Single-residue changes in an antibody Fv designed against an Aeromonas DUF4054 protein

The target was a DUF4054 domain-containing protein from Aeromonas.

Target sequence: MDITPDIVGHFRASFFGQFGKEDTYPTEKVIFALQEASYETGGSRWGEYGSQTLKQRGMFYLAAHLLTQPTRADLKTTSFGQQYQKLRRRVGMGAIAC

Starting Fv, with its heavy chain (HC) and light chain (LC) each numbered sequentially: VH: EVQLVESGGGLVQPGGSLRLSCAASGFPFRYFWMNWVRQAPGKGLEWVGEIKNKLDSYTTHYAESVKGRFTISRDDSKNSLYLQMNSLKTEDTAVYYCAREHPGMPPPEDSEEVYGPWGQGTTVTVSS VL: DIVMTQTPLSLSVTPGQPASISCKSSQSLVNKDGFTQLNWVLQKPGQSPQRLIYEASNRDSGVPDRFSGSGSGTDFTLKISRVEAEDVGVYYCMQSLDLSTFGQGTKLEIK

This is the structural model for those sequences.
């Protein structure tokens, strides 16, 4: 999906204390993290992007992990990556498990 | 840092009107959903209503007890939230709090974010 | 409206002892994405309310680990493993699934 300025702003507001400042996390790096996270959450079971949706949560947690761990080596090394893993397991289990 | 300051409370007669304000600072107000919550003297908390952000079309919702009498609005350029209260009743006597709500998801417990700070409140008294 | 019912309405605890507060909702609080929209809020004497727990079991930043939330569907519990003097106040459960509503509150006091 296209990463708009409003989506970047929404991301920064969701994690304002950590990702709110451009000097620490330049907008181009935030866009790249969100673009990669959007691709990783592109399967139909994630659904469409919107406020408080499963897709938005997955994108934002994965992007936040990528910004704190640029190598993406291990999701469990950050609380963001751990939250993303929980969501990914739900997506893999399907609707019957819910 | 993050601050929410309510104002505009006072004494008003039944059937009167009053407008409350909530001044926000220390966070990007325009992306947040905002709530009004009230507490009558010696009573518990009661949700009054919400207003969403521009992305969610500024949609509002109200508790049944205030629906049709209260109107929530915001001015993102002034970082301000408002509560217009009309046709006031003695049951509306309370301390009124504003609170922000993340429009997405709450951050993890070990993040630097403090979710949902409330203001100090402003007192509305409706009596003859 | 979703009705939230708390028990007990008042609780007196010896310091260092556990406390447990129950909350029941009139309908499931699980949203379409599978997230439980149940929060615990504390109002200490003379202070504004503060959220302790979101989505039934997640502590907010800065909340001590002696606080834990559990439950699913319609039945929820807040536990304090060892009550301290600073824990006094009124505890509310609050649903945020539909038009947000609060329980009646549970007043916690020290014996």
């Amino acid at each position: 999906m296209d990463i708009t300025p409003d989506i970047v702003g929404h991301f920064r507001a969701s994690f304002f204390g950590q990702f709110g400042k451009e000097d620490t996390y330049p907008t181009e790096k935030v866009i790249f993290a969100l673009q990669e996270a959007s691709y990783e959450t592109g399967g139909s079971r994630w659904g469409e992007y919107g406020s408080q949706t499963l897709k938005q949560r997955g994108m934002f947690y994965l992007a936040a992990h990528l910004l704190t761990q640029p190598t993406r080596a291990d999701l469990k090394t950050t609380s963001f990556g751990q939250q993303y893993q929980k969501l990914r397991r739900r997506v893999g289990m399907g609707a019957i498990a819910c | 840092e993050v601050q929410l300051v309510e104002s505009g409370g006072g004494l008003v007669q039944p059937g009167g009107s009053l407008r409350l304000s909530c001044a926000a600072s220390g966070f990007p107000f325009r992306y947040f959903w905002m709530n009004w919550v009230r507490q009558a003297p010696g009573k518990g908390l009661e949700w009054v209503g919400e207003i969403k952000n521009k992305l969610d079309s500024y949609t509002t919702h109200y508790a049944e007890s205030v629906k049709g009498r209260f109107t929530i609005s915001r001015d993102d350029s002034k970082n301000s939230l408002y509560l217009q209260m009309n046709s006031l009743k003695t049951e509306d006597t309370a301390v009124y709090y504003c609170a922000r709500e993340h429009p997405g998801m709450p951050p993890p417990e070990d993040s630097e974010e403090v979710y949902g700070p409330w203001g100090q409140g402003t007192t509305v008294t409706v009596s003859s | 409206d979703i009705v939230m019912t708390q028990t007990p309405l008042s609780l007196s605890v010896t310091p260092g002892q556990p406390a447990s507060i129950s909350c029941k909702s009139s309908q499931s609080l699980v949203n379409k994405d599978g997230f439980t929209q149940l929060n615990w809020v504390l109002q200490k004497p003379g202070q504004s309310p503060q959220r302790l727990i979101y989505e039934a079991s997640n502590r907010d930043s800065g909340v001590p680990d002696r606080f834990s939330g559990s439950g699913s569907g319609t039945d929820f519990t807040l536990k304090i493993s060892r009550v301290e003097a600073e824990d006094v106040g009124v505890y509310y459960c609050m649903q945020s699934l539909d038009l947000s509503t609060f329980g009646q509150g549970t007043k916690l006091e020290i014996k």

Every structure and every effect on binding described here was computed with a predictive model, and none was measured.

Step 1. HC P103→K replaced a CDR-H3 proline that only grazed target H10, S51, Q52 and Q56. The model suggested that this left affinity about where it was, so the starting design remained the reference. The lysine lay against target Q52 and made a backbone hydrogen bond to it, while HC H102 lost its own. The exchange probably brought little net benefit.

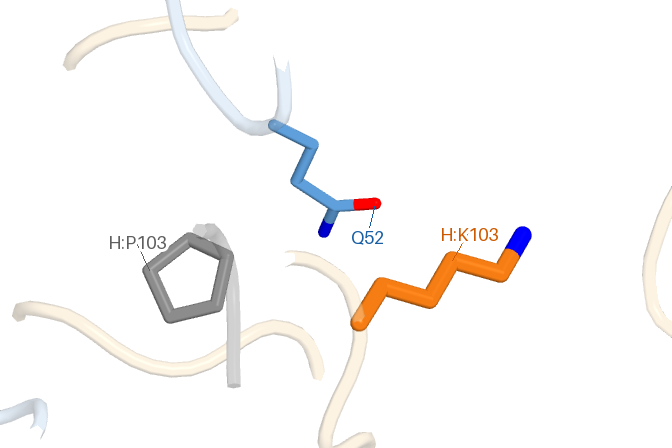
HC P103→K beside target Q52, with the old binder laid onto the new pose, the old side chain in gray, the new one in orange and the target in blue. The close-ups each come from a single predicted structure, whose polar contacts are dashed; only those that persist from model to model count as bonds in the text.

Step 2. HC N53→D changed a CDR-H2 asparagine that had no consistent contact with the target. With this change the binder was predicted to bind more strongly, and it became the reference. The aspartate hydrogen-bonded to target H10, and LC D33 gained a bond to the backbone of target L54. A carboxylate accepts hydrogen bonds better than an amide of the same size, which likely suited the histidine.

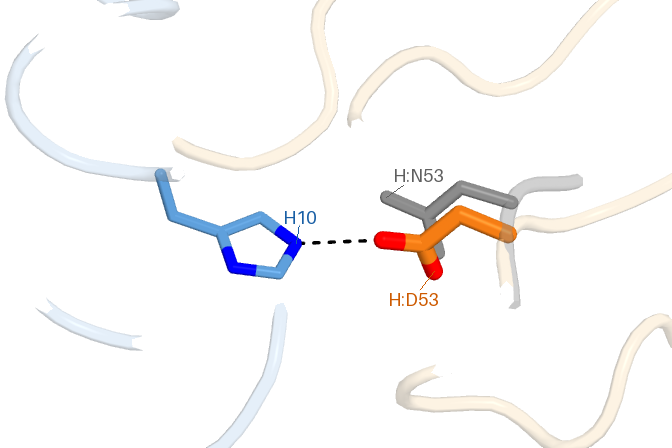
HC N53→D beside target H10.

Step 3. HC P103→K was tried again, now alongside HC D53, where the proline brushed target H10, A13, Q52 and Q56. The variant gained predicted affinity and became the reference. This time the lysine hydrogen-bonded to target H10 and packed against A13 and S14. HC L55 also met target S51 and the HC G104 backbone bonded to target R57, although HC E113 left target F16. The contrast with step 1 suggested that HC D53 helped position the histidine or the lysine for their bond.

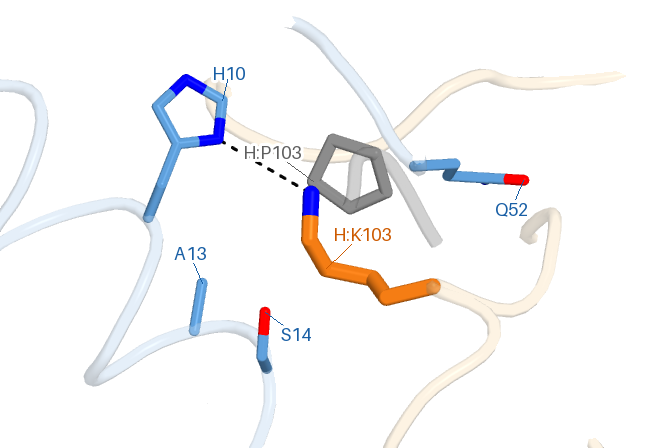
HC P103→K with target H10, A13, S14 and Q52, the old binder superposed on the new pose.

Step 4. HC K103→R exchanged the lysine touching target H10, A13 and S14 for another basic residue. The model put affinity lower than before, and the lysine stayed. Arginine rested on target H10 without the hydrogen bond, and HC L55 came off target S51. Positive charge alone seemed insufficient, perhaps because the broad guanidinium could not adopt the amine's geometry.

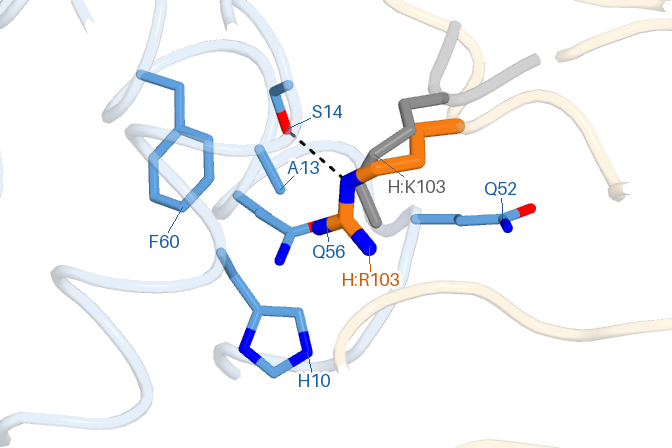
HC K103→R among target H10, A13, S14, Q52, Q56 and F60.

Step 5. HC P28→W enlarged a CDR-H1 residue that sat against target A13 and F16. So changed, the binder was expected to bind less strongly, and the proline was retained. Tryptophan kept those contacts and reached target R12 and G20, but HC K103 lost target A13 and HC M105 lost target S14. The added bulk may have disturbed the seating of CDR-H3.

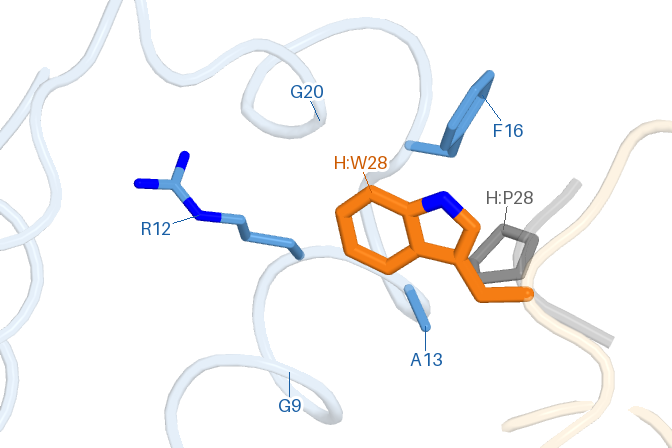
HC P28→W with target G9, R12, A13, F16 and G20.

Step 6. HC E101→L removed a charge from a CDR-H3 position with no persistent target contact. This variant lost predicted affinity and was dropped. Leucine made no steady contact either. HC P106 and HC E113 gained packing, but the hydrogen bonds from HC H102 to target Q52 and from HC K103 to target H10 disappeared. The glutamate may have supported the loop shape those bonds required.

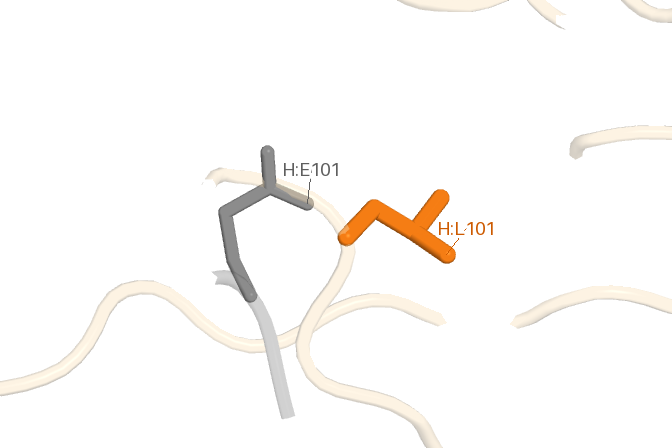
HC E101→L, with no target residue close enough to draw.

Step 7. HC Y115→S trimmed an aromatic residue late in CDR-H3 that also lacked a steady target contact. The model indicated higher affinity, and the serine joined HC D53 and HC K103 in the reference. It did not engage the target, and some contacts elsewhere lapsed, including HC W33 with target Q52 and HC M105 with target S14. The contacts did not explain the gain, though an effect on loop conformation was possible.

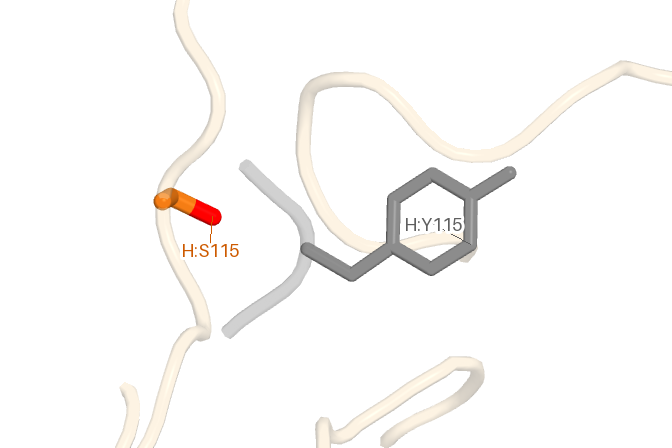
HC Y115→S, with the old binder superposed on the new pose and no target residue near enough to show.

Step 8. HC K103→L put a hydrophobic side chain where lysine bonded to target H10 and touched S14. The binder was then predicted to bind far less strongly, so the reference stood. Leucine packed against target A13 and S14 but had no polar tip to offer H10. Nonpolar contact apparently could not replace that bond.

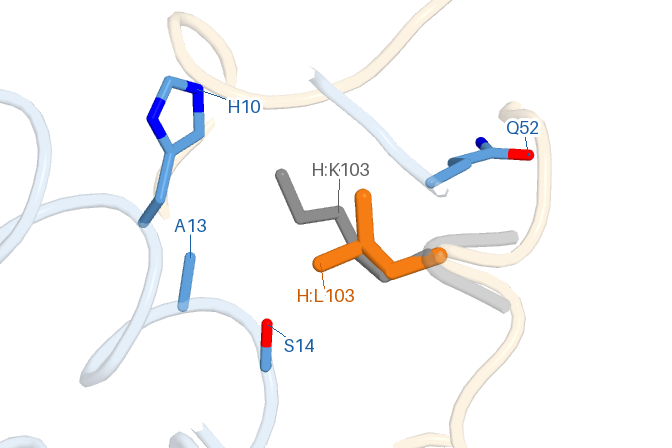
HC K103→L with target H10, A13, S14 and Q52.

Step 9. HC K103→T replaced the same lysine, the partner of target H10 and S14, with a short polar residue. The variant suffered a large loss of predicted affinity and was not kept. Threonine touched target S14 and hydrogen-bonded to it, but was probably too short to bond with H10. A hydrogen bond to the serine seemed a poor substitute.

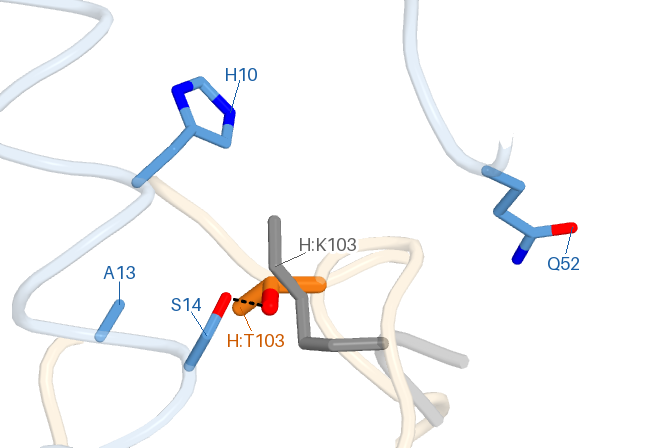
HC K103→T with target H10, A13, S14 and Q52.

Step 10. HC Y31→S removed a CDR-H1 ring that lay across G9, H10 and A13 on a target helix. The model suggested much lower affinity, and the tyrosine stayed. Serine scarcely reached those residues, and the bonds from HC K103 to target H10 and HC H102 to target Q52 were lost. The small glycine and alanine likely offered a flat seat for the ring, which in turn steadied its neighbors.

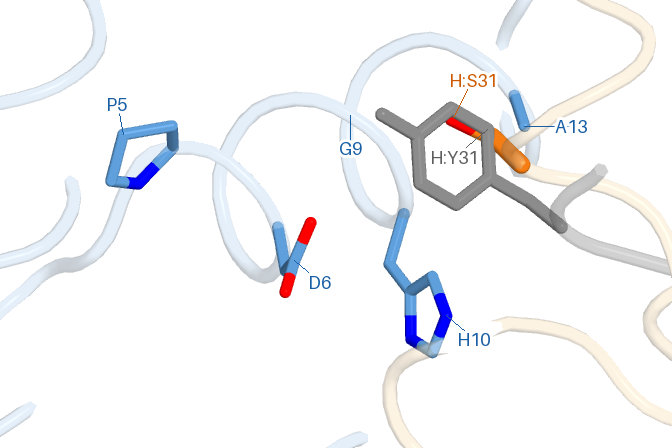
HC Y31→S facing target P5, D6, G9, H10 and A13.

Step 11. HC D56→N neutralized a CDR-H2 aspartate that hydrogen-bonded to target S51. With the amide, the binder was expected to bind less strongly, and the reference was unchanged. Asparagine kept the bond, but HC L55 lost its packing against target H10 and S51, and HC H102 its bond to target Q52. The charged acceptor may have anchored this region more firmly.

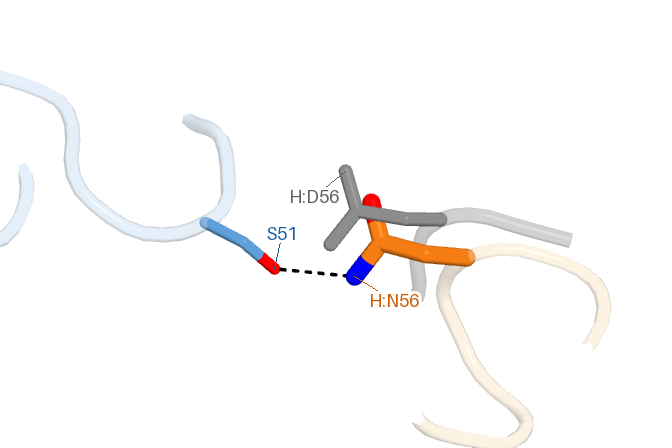
HC D56→N beside target S51.

Step 12. HC H102→N altered a CDR-H3 residue whose backbone bonded to target Q52. The variant lost a great deal of predicted affinity and was set aside. Asparagine made only glancing contact with target Q52. Since the lost bond came from the main chain, the histidine ring had probably helped hold that backbone in place.

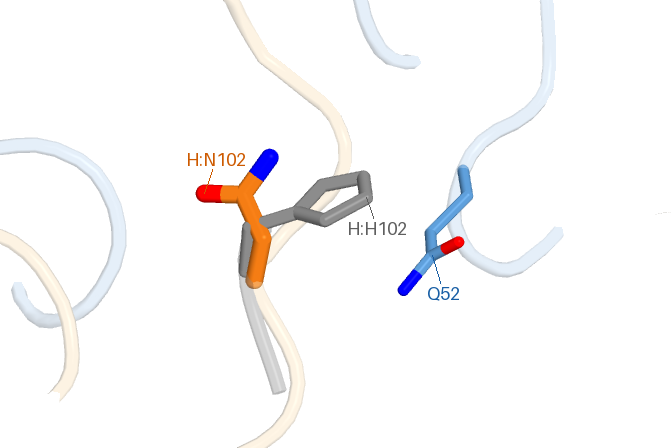
HC H102→N beside target Q52.

Step 13. HC D56→Y placed a large aromatic residue where aspartate bonded to target S51. Modelled affinity fell sharply, and the aspartate was retained. Tyrosine leaned on target S51 and bonded to its backbone, while HC L55 lost target H10. The new contacts apparently did not compensate for giving up a compact acidic group.

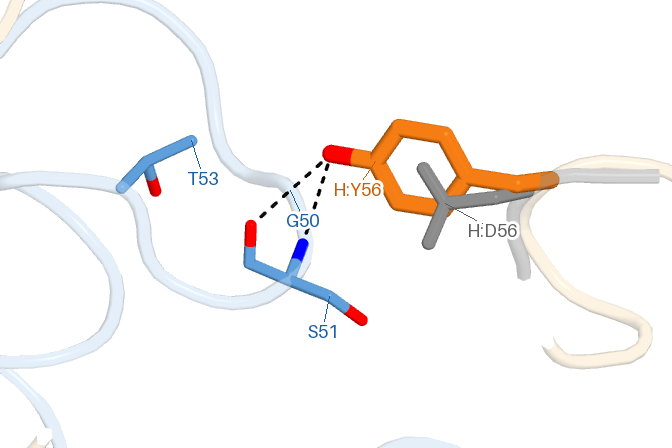
HC D56→Y with target G50, S51 and T53.

Step 14. HC K103→P restored the starting residue in place of the lysine contacting target H10 and S14. With the reversion, the binder was predicted to bind much more weakly, so lysine stayed. Proline packed against target A13 and S14 without bonding to H10. Although HC E101 gained a bond to target Q52, the backbone bonds from HC H102 to target Q52 and HC G104 to target R57 were lost. The lysine thus appeared to help seat the adjoining backbone too.

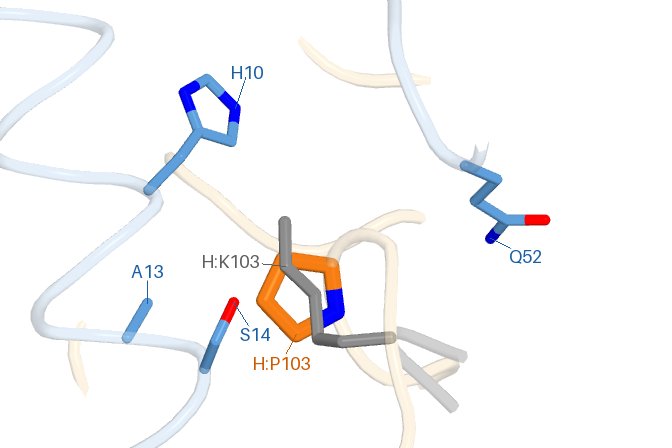
HC K103→P with target H10, A13, S14 and Q52.

Step 15. HC D56→E lengthened the acid bonded to target S51 by one methylene. The variant showed a steep drop in computed affinity and was discarded. Glutamate touched target S51 without a hydrogen bond, and HC M105 lost target F15. Taken with asparagine and tyrosine, this suggested that length mattered here even more than charge.

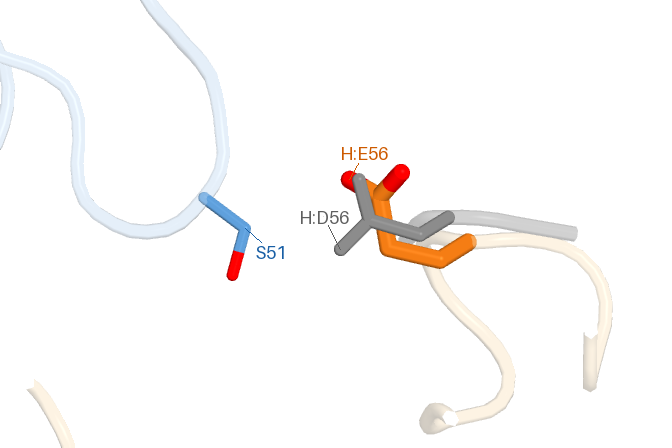
HC D56→E beside target S51.

Step 16. HC Y31→N substituted an amide for the ring covering target G9, H10 and A13. The model placed affinity far below that of the reference, which was kept. Asparagine still met target G9 and H10 but missed A13, and HC L55 slipped off target S51. Like serine, it was probably too small and polar to cover this helical face.

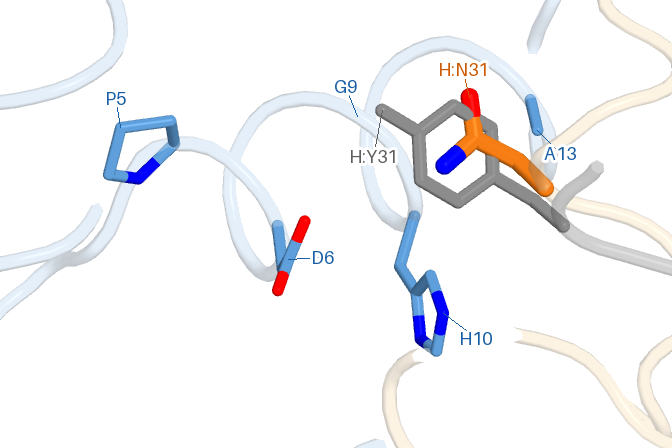
HC Y31→N facing target P5, D6, G9, H10 and A13.

Step 17. HC K103→Q put a fairly long, neutral hydrogen-bond donor where lysine engaged target H10 and S14. The resulting binder was expected to bind far less strongly and was not carried forward. Glutamine merely skimmed target H10, A13, S14, Q52 and Q56. It presumably lacked the reach or the charge needed to settle there.

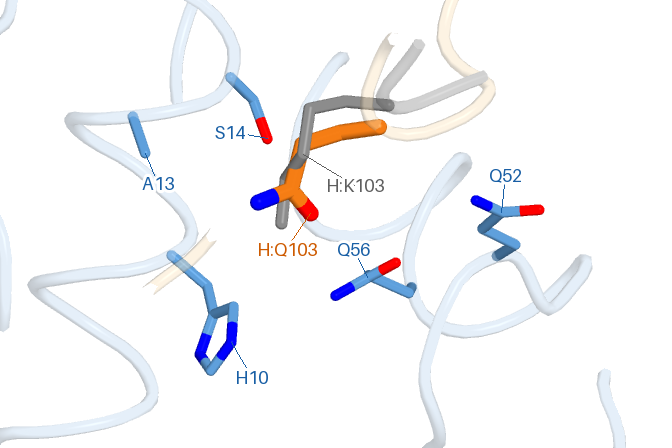
HC K103→Q among target H10, A13, S14, Q52 and Q56.

Step 18. HC K103→Y swapped that lysine, still against target H10 and S14, for an aromatic residue. The variant lost much predicted affinity, leaving the reference as it was. Tyrosine only brushed target S14 and Q52, while HC L55 lost target S51 and HC H102 lost its bond to target Q52. The rigid ring likely could not follow the lysine's path to the histidine.

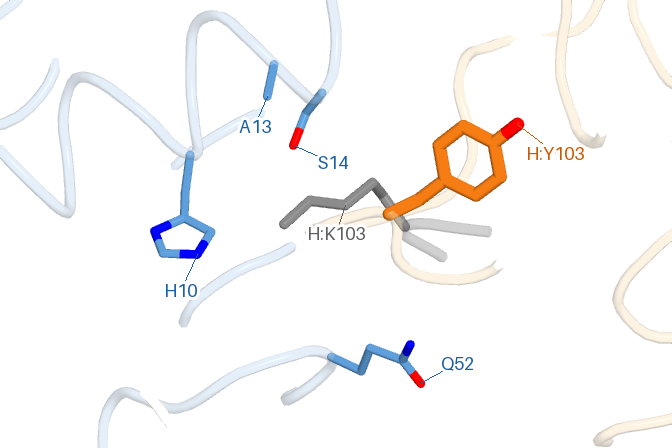
HC K103→Y with target H10, A13, S14 and Q52.

The best design was the reference established in step 7, carrying HC N53→D, HC P103→K and HC Y115→S. It was predicted to bind far better than the starting Fv, and its interface was modelled with confidence.

Final sequence: VH: EVQLVESGGGLVQPGGSLRLSCAASGFPFRYFWMNWVRQAPGKGLEWVGEIKDKLDSYTTHYAESVKGRFTISRDDSKNSLYLQMNSLKTEDTAVYYCAREHKGMPPPEDSEEVSGPWGQGTTVTVSS VL: DIVMTQTPLSLSVTPGQPASISCKSSQSLVNKDGFTQLNWVLQKPGQSPQRLIYEASNRDSGVPDRFSGSGSGTDFTLKISRVEAEDVGVYYCMQSLDLSTFGQGTKLEIK

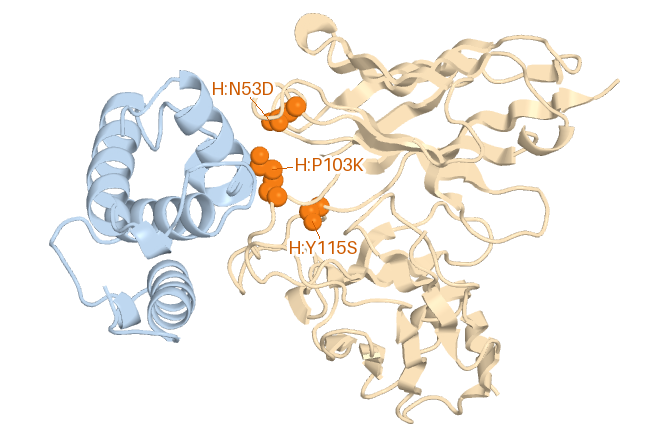
The whole final complex, with the target in pale blue, the binder in pale orange and the side chains that differ from the start as orange spheres.

The predictions favored a binder that surrounded target H10, with aspartate at HC 53 and lysine at HC 103 hydrogen-bonding to it, and tyrosine at HC 31 covering it along with target G9 and A13. The lysine helped only once the aspartate was present. At the target's S51–Q52 loop, they favored a short acid at HC 56 and histidine at HC 102. Away from direct contact, glutamate was preferred to leucine at HC 101, and serine to tyrosine at HC 115.

Much of the remaining interface was never varied, so its preferences could only be inferred from the final model. Hydrophobic HC M105 lay against target F15, R57, F60 and Y61, and aromatic LC F35 against target L54, R57, L87 and R90. Acidic LC E55 formed a salt bridge with target R57, and the backbones of LC D33 and LC G34 bonded to target R90.

The predictions argued against replacing the lysine at HC 103, even with arginine, and against small polar residues at HC 31, a neutral or longer side chain at HC 56, asparagine at HC 102 and tryptophan at HC 28. Extra packing elsewhere did not rescue predicted affinity when the hydrogen bond to target H10 or S51 was lost.